A protein surface crowded with lysine and glutamate is an awkward thing to bind. Its side chains are flexible and well hydrated, and a binder has to repay the cost of every charge it takes out of water. That was the problem posed by this patch of helices and loops on a bacterial thiamine-phosphate synthase, and the binder was a nanobody.

Target sequence: MFDLKKLIEKEKFVLYVVTDDKFLPQSAGRKDISKIKEIVRRCKDGGVKILQYRAKKLDMFIQLKQAEEMKYECEKEGIFFFVNDRADLAYIIGENKIHIGQEDIPPEKLKEKFNDFIIGLSTHNIRQVKDAMKKKHLLNYISFGPIFKTKTKENPYPTTGIENLKRAIKLSDLPVVAIGGINYDNIDKVVKASARAVAVISYILENPKEIEKRSQKLIKKALENMS

Starting nanobody: QVQLVESGGGLVQAGGSLRLSCAASGFTIRGEAMAWYRQAPGKEREWVAAILSRSGRTKYADSVKGRFTISRDNAKNTVYLQMNSLKPEDTAVYYCYVLGDGEYWGQGTQVTVSA

Predicted starting complex, target first:
Amino acid sequence: MFDLKKLIEKEKFVLYVVTDDKFLPQSAGRKDISKIKEIVRRCKDGGVKILQYRAKKLDMFIQLKQAEEMKYECEKEGIFFFVNDRADLAYIIGENKIHIGQEDIPPEKLKEKFNDFIIGLSTHNIRQVKDAMKKKHLLNYISFGPIFKTKTKENPYPTTGIENLKRAIKLSDLPVVAIGGINYDNIDKVVKASARAVAVISYILENPKEIEKRSQKLIKKALENMS
Amino acid sequence: QVQLVESGGGLVQAGGSLRLSCAASGFTIRGEAMAWYRQAPGKEREWVAAILSRSGRTKYADSVKGRFTISRDNAKNTVYLQMNSLKPEDTAVYYCYVLGDGEYWGQGTQVTVSA
């Protein structure tokens, strides 16, 4: 069974990649499915350990086909696969790892129906971290962010900054995935705040040919700045 | 401790069949992603066939599609690769693979297909 705490213990630092409509192919045709395969292969070669399928705007038939192919390629390459938000999509493709936000179906309700789901929960401030700890037995991990300013996700939450990241990690009994505006120039600050798992969207995915190189650079800089 | 042990390899003439087995211990294979890889001398390890986690759907490399069948027996905690219509190009060490709480590999079993 997937356990992010054990993965962090084994790897020392975990790079977690999240997709976005901007960087996904726009169809499920053969050429576009080849792009999905290539994204996963380059992520593997770059040292990425977790990949989340996140799409908000693509038609559901396209999402179904892309997500199933991405799951397959991840499992072939040894990358752990998560579905964003959609419990119905996860169930249909046979995936029990899901990441949800504050406005999605709550963990309690998912577990009533899908008791074997492995759940990550987004948090955006210290109050939400404390609330998540009251239900930690339902969760595998939390994410915390946006740490820095980002244009990739539409969300109403202000940036948390590094000091709140430090507080979130101290308060959390679960692994914390830092997310939001993280890139090569600022990842040192994130790991010095004791983050050991980091999620990235645009810095990794905006330039498909550089996925491997940018992933390797992030991981190397993170490892060099951990004490 | 997770352990994967392949067996069933050997020497076979072209056109023949072999069935490889991968016995798992230290975890339950039910619902896990399982695959077979192979590595020919001087070549990189290549993927051959897979069973997806939870759904159990199977996938095959183009080079083996229609000739090889991956399956599992949950009661025996064992994964199989049925290899039919074997070709000299199928000569390789075959490795069992599982993605559980991490990546696990077997030690491999040699398959040699003579002309």

Every structure and binding effect described here was computed, not measured. Residues are numbered sequentially along each chain, not by an antibody scheme. Each mutant was made from the current lead, initially the starting nanobody, and compared with it.

The first mutant combined Ser53 to Glu and Arg54 to Leu in CDR2, and the prediction flagged a possible loss of affinity. The pair added a negative charge and traded a positive one for a hydrophobic side chain. Neither nanobody could be placed reliably on the target, so no contact explained the loss, and both edits were dropped.

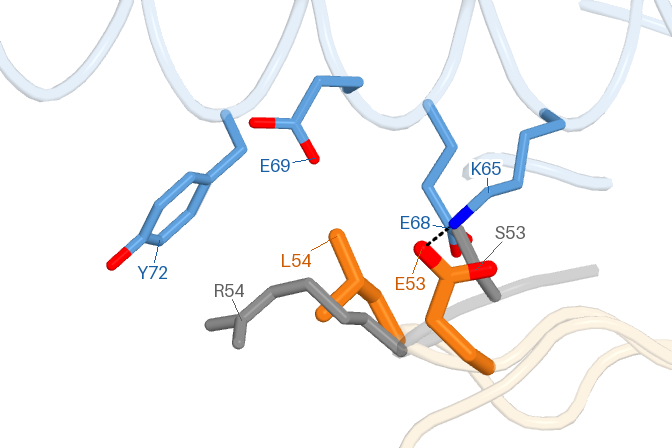
Ser53 to Glu and Arg54 to Leu, with the old binder laid onto the new pose, old side chains in gray, new ones in orange, and target Lys65, Glu68, Glu69 and Tyr72 in blue. Throughout, dashed lines are the polar contacts of just the one model drawn; the text goes by what most predictions agree on, which may be fewer bonds.

With Ser53 to Thr introduced in CDR2, predicted affinity fell. Threonine kept the hydroxyl and added a methyl group, but with no trustworthy pose on either side the cause stayed unknown. Serine was retained.

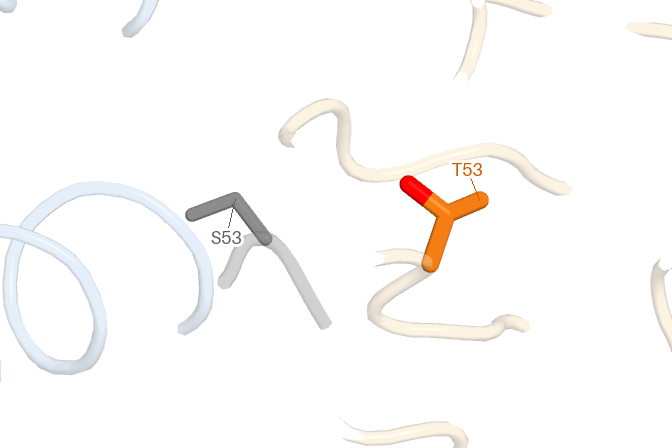
Ser53 to Thr, with the old binder laid onto the new pose and no target residue near enough to draw.

For Tyr97 to Gln, at the base of CDR3, computed affinity was lower than for the current lead. An aromatic ring gave way to a flexible amide, the binding geometry remained uncertain, and the edit was discarded.

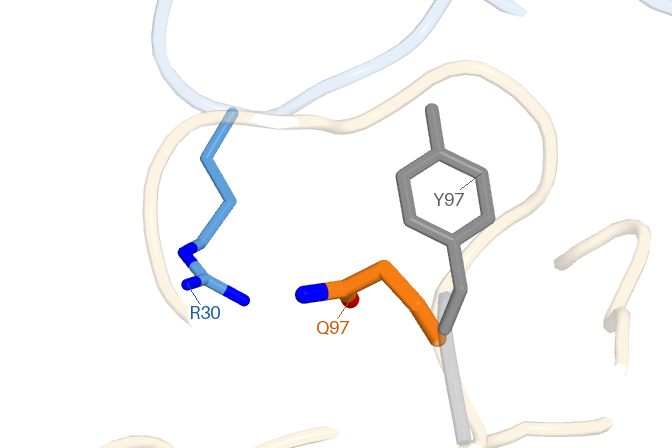
Tyr97 to Gln, with the old binder superposed on the new pose and target Arg30 shown.

Against the current lead, Glu103 to Ser in CDR3 was predicted to bind worse. It shortened the side chain and removed a negative charge, though neither model was dependable enough to identify a partner. Glutamate stayed.

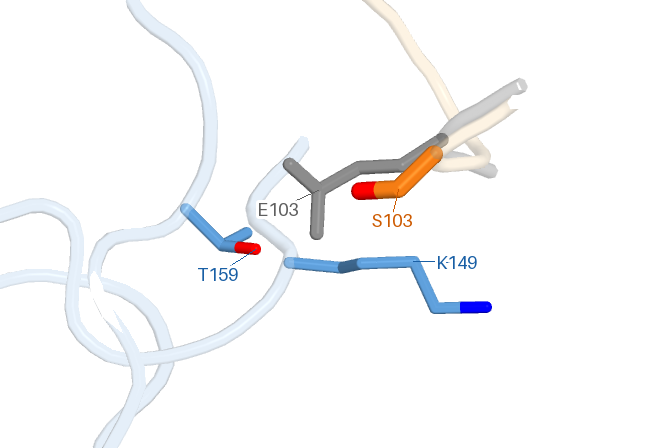
Glu103 to Ser, with the old binder superposed on the new pose beside target Lys149 and Thr159.

Modelled binding strength for Asp101 to Ser, also in CDR3, seemed lower than for the current lead. This edit too replaced a carboxylate with a hydroxyl, and again there was no settled interface to interpret. It was not kept.

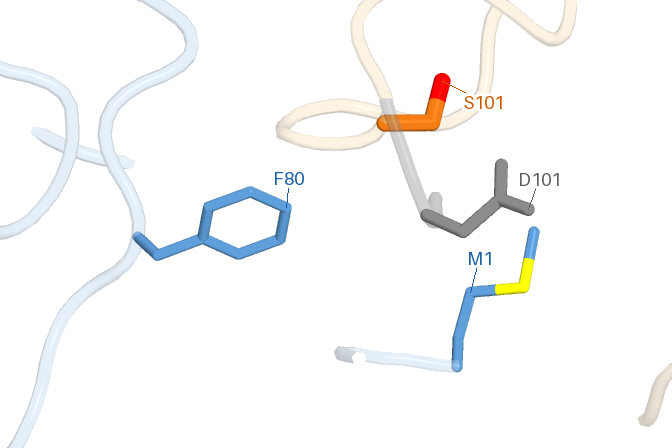
Asp101 to Ser, shown with target Met1 and Phe80.

For the mutant carrying Gly100 to Ser in CDR3, predicted association was favored over the current lead. The nanobody now took up a well-defined pose, in which Ser100 only grazed target Met1 and Phe80. Such light contact hardly explained the gain. Glycine allows unusual backbone freedom, so a side chain here may have steadied the loop. This mutant became the current lead.

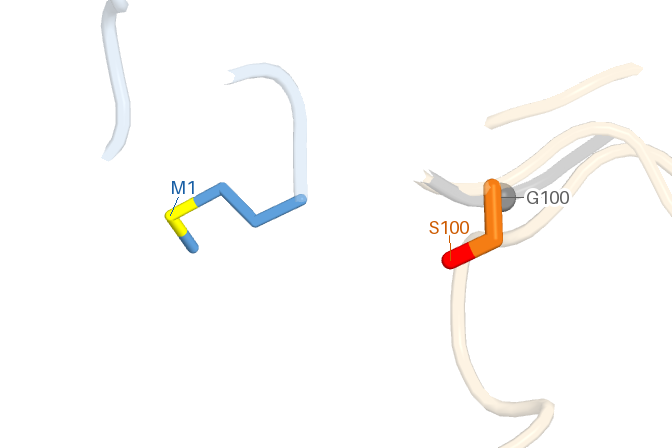
Gly100 to Ser, shown with target Met1.

Glu103 to Tyr in CDR3 was flagged for a possible large loss of predicted affinity. In the current lead, Glu103 formed a salt bridge with target Lys44 and rested against target Gly78, whereas the mutant had no reliable pose. A bulky neutral ring could not replace that charge pairing, which probably contributed to the loss. The edit was dropped.

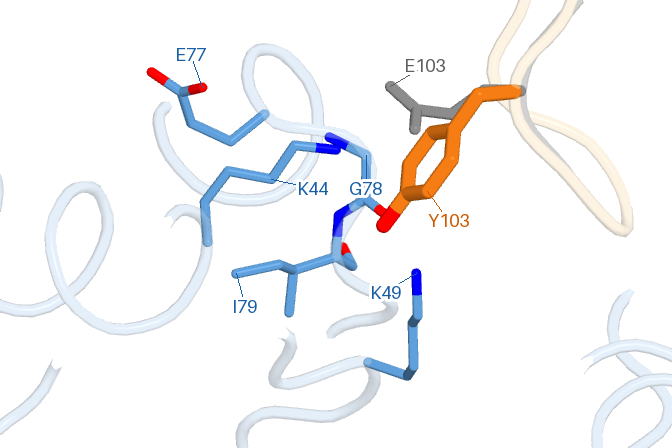
Glu103 to Tyr, laid onto the earlier design's pose among target Lys44, Lys49, Glu77, Gly78 and Ile79.

With Ala33 to Pro introduced in CDR1, computed affinity held about steady. Alanine lay against target Glu75, and proline did the same. Either compact side chain apparently fitted, but proline brought no new contact, and the current lead kept its alanine.

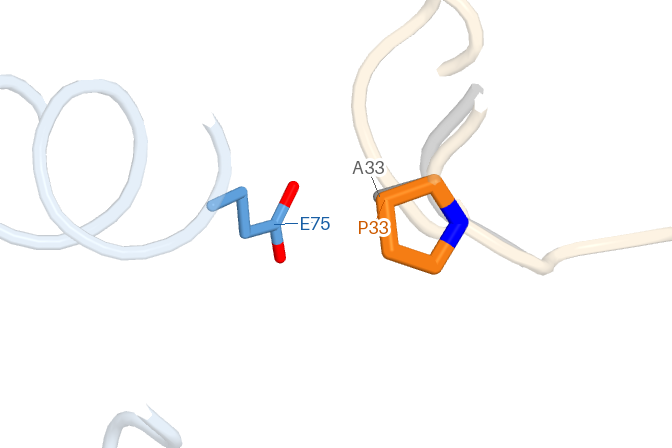
Ala33 to Pro, beside target Glu75.

For Arg30 to Ser together with Ala33 to Ile, both in CDR1, predicted affinity was far lower than for the current lead. Binder Arg30 had made no persistent target contact, while Ala33 had sat against target Glu75, and the mutant could no longer be placed with confidence. The branched isoleucine may have crowded that spot, although an effect of losing the arginine could not be excluded. Neither edit was carried forward.

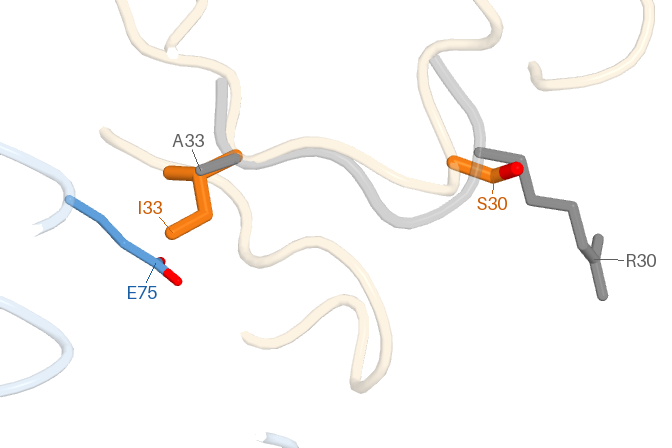
Arg30 to Ser and Ala33 to Ile, laid onto the earlier design's pose with target Glu75.

Compared with the current lead, Arg54 to Tyr in CDR2 plus Glu103 to Ser in CDR3 was predicted to bind far worse. Arg54 had paired with target Asp116 and lain along target Gly94 and Asn96, while Glu103 had paired with target Lys44. Removing both salt bridges plausibly explained why the pose became uncertain, but the cost could not be divided between the edits. Both were discarded.

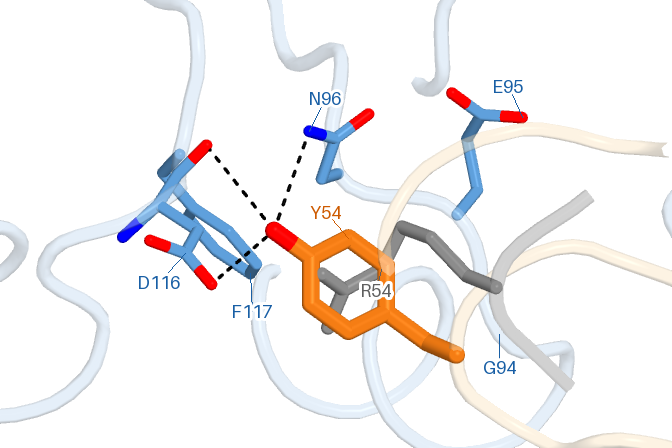
Arg54 to Tyr, shown with target Gly94, Glu95, Asn96, Asp116 and Phe117.

Ser53 to Thr in CDR2 came up again, now alongside Ser100, and modelled binding strength seemed far lower than for the current lead. Ser53 had hydrogen-bonded to target Lys71 and Glu75, with a backbone hydrogen bond to Glu75 as well. Threonine left no dependable pose. Its extra methyl may have prevented the hydroxyl and backbone from lining up with those partners, so that even a conservative edit proved costly. Serine stayed.

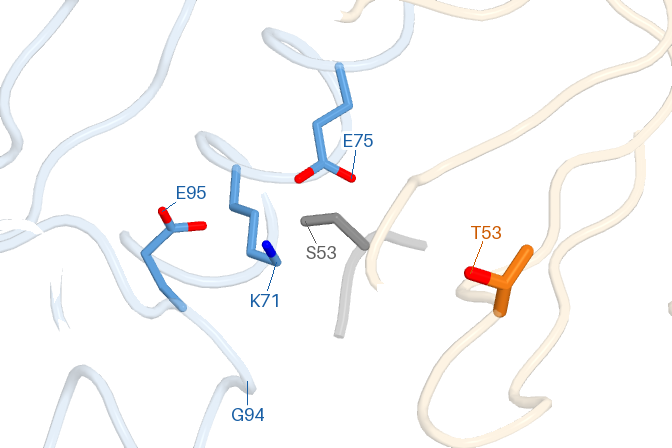
Ser53 to Thr, laid onto the earlier design's pose near target Lys71, Glu75, Gly94 and Glu95.

For the mutant carrying Leu52 to Phe and Lys59 to Arg in CDR2, predicted association was strongly favored over the current lead. Both old residues had leaned on target Tyr72, and both replacements still did. Phe52 also reached target Lys76, while Arg59 gained a salt bridge to target Glu69, despite approaching the like charges of target Lys37 and Lys65. Elsewhere, binder Glu32 lost its hydrogen bond to the target Met1 backbone, and binder Trp47 left target Tyr72. The broader ring and longer-reaching guanidinium presumably outweighed those costs, though neither was tested alone. Both entered the current lead.

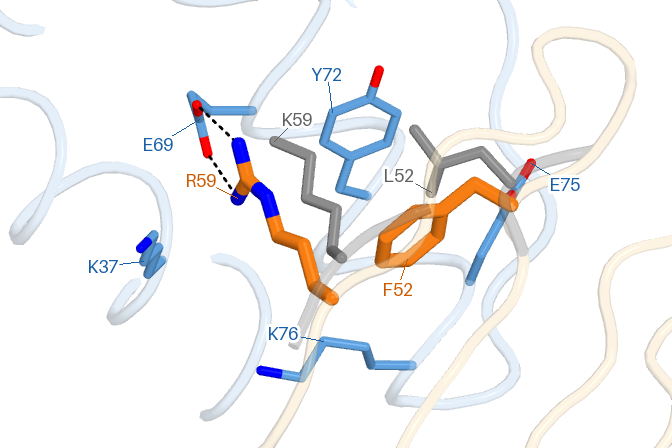
Leu52 to Phe and Lys59 to Arg, with target Lys37, Glu69, Tyr72, Glu75 and Lys76.

Tyr97 to Arg with Asp101 to Gln, both in CDR3, was flagged for a possible gain in predicted affinity. Tyr97 had only brushed target Glu75 and Gly78, whereas arginine hydrogen-bonded to the backbone of target Glu75 and Lys76. Carbonyls exposed at the end of a helix would suit such a long, positive donor. Gln101 stayed against target Lys6 but gave up the aspartate's salt bridge to it.

Other contacts shifted too. Binder Glu32 regained its bond to target Met1, Ser100 paired backbone to backbone with target Phe2, and Tyr104 met target Lys10. Binder Phe52 and Glu103 lost their packing against target Lys76 and Gly78, respectively. Neither edit could be credited separately, and both were carried forward.

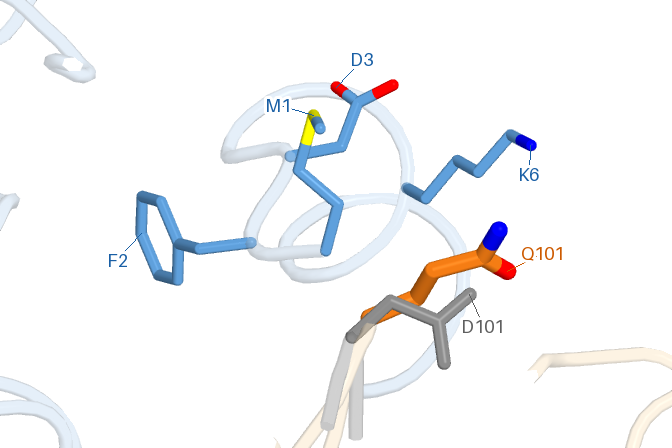
Asp101 to Gln, shown with target Met1, Phe2, Asp3 and Lys6.

With Ser100 to Tyr introduced in CDR3, predicted affinity rose. Serine's hydrogen bonds to the backbone of target Met1 and Phe2 gave way to tyrosine packing against Met1. Next door, binder Gln101 gained a hydrogen bond to that methionine's backbone and contact with target Asp3. Aromatic rings sit well against methionine, and this packing, with the neighbor's adjustment, probably repaid the lost bonds. The edit was kept.

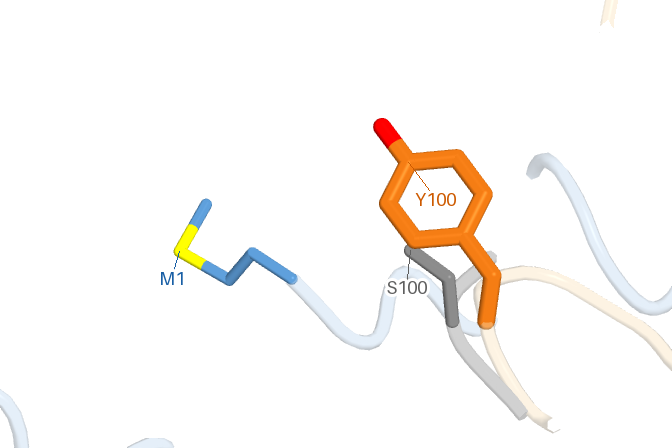
Ser100 to Tyr, beside target Met1.

That mutant was the best design overall, with a confidently modelled interface and far better predicted binding than the starting nanobody. It carried Leu52 to Phe, Lys59 to Arg, Tyr97 to Arg, Gly100 to Tyr and Asp101 to Gln.

Final nanobody: QVQLVESGGGLVQAGGSLRLSCAASGFTIRGEAMAWYRQAPGKEREWVAAIFSRSGRTRYADSVKGRFTISRDNAKNTVYLQMNSLKPEDTAVYYCRVLYQGEYWGQGTQVTVSA

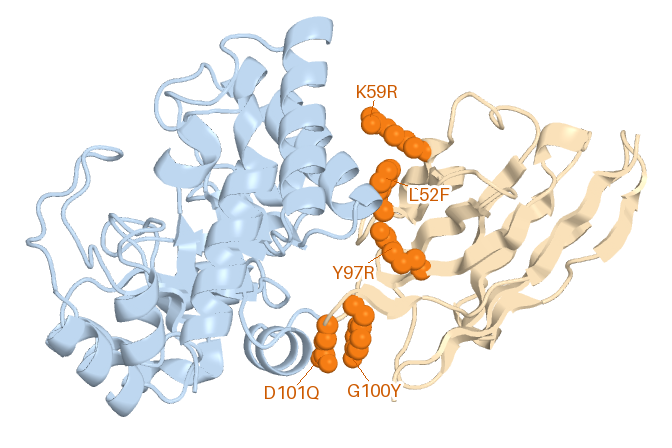
The whole final complex, with the target pale blue, the binder pale orange and the side chains that differ from the start as orange spheres.

The predictions favored a binder that gripped the target helix from Glu68 to Lys76, largely through CDR2. That meant an aromatic residue at binder position 52 against target Tyr72, a small serine at 53 bonding to target Lys71 and Glu75, and arginines at 57 and 59 pairing with target Glu68 and Glu69. A compact residue at binder position 33 sat against the same helix, while binder Arg97 and framework Tyr37 bonded to the backbone at its end. Salt bridges flanked this core, from binder Arg54 to target Asp116 and from binder Glu103 to target Lys44. At the target's N-terminus, the models preferred tyrosine over serine, and serine over glycine, at binder position 100, with Gln101 and Glu32 supplying hydrogen bonds. They argued against branching at binder position 53 and removing the acid at 103 and, less certainly because those edits came in pairs, against bulk at 33 or losing the arginine at 54.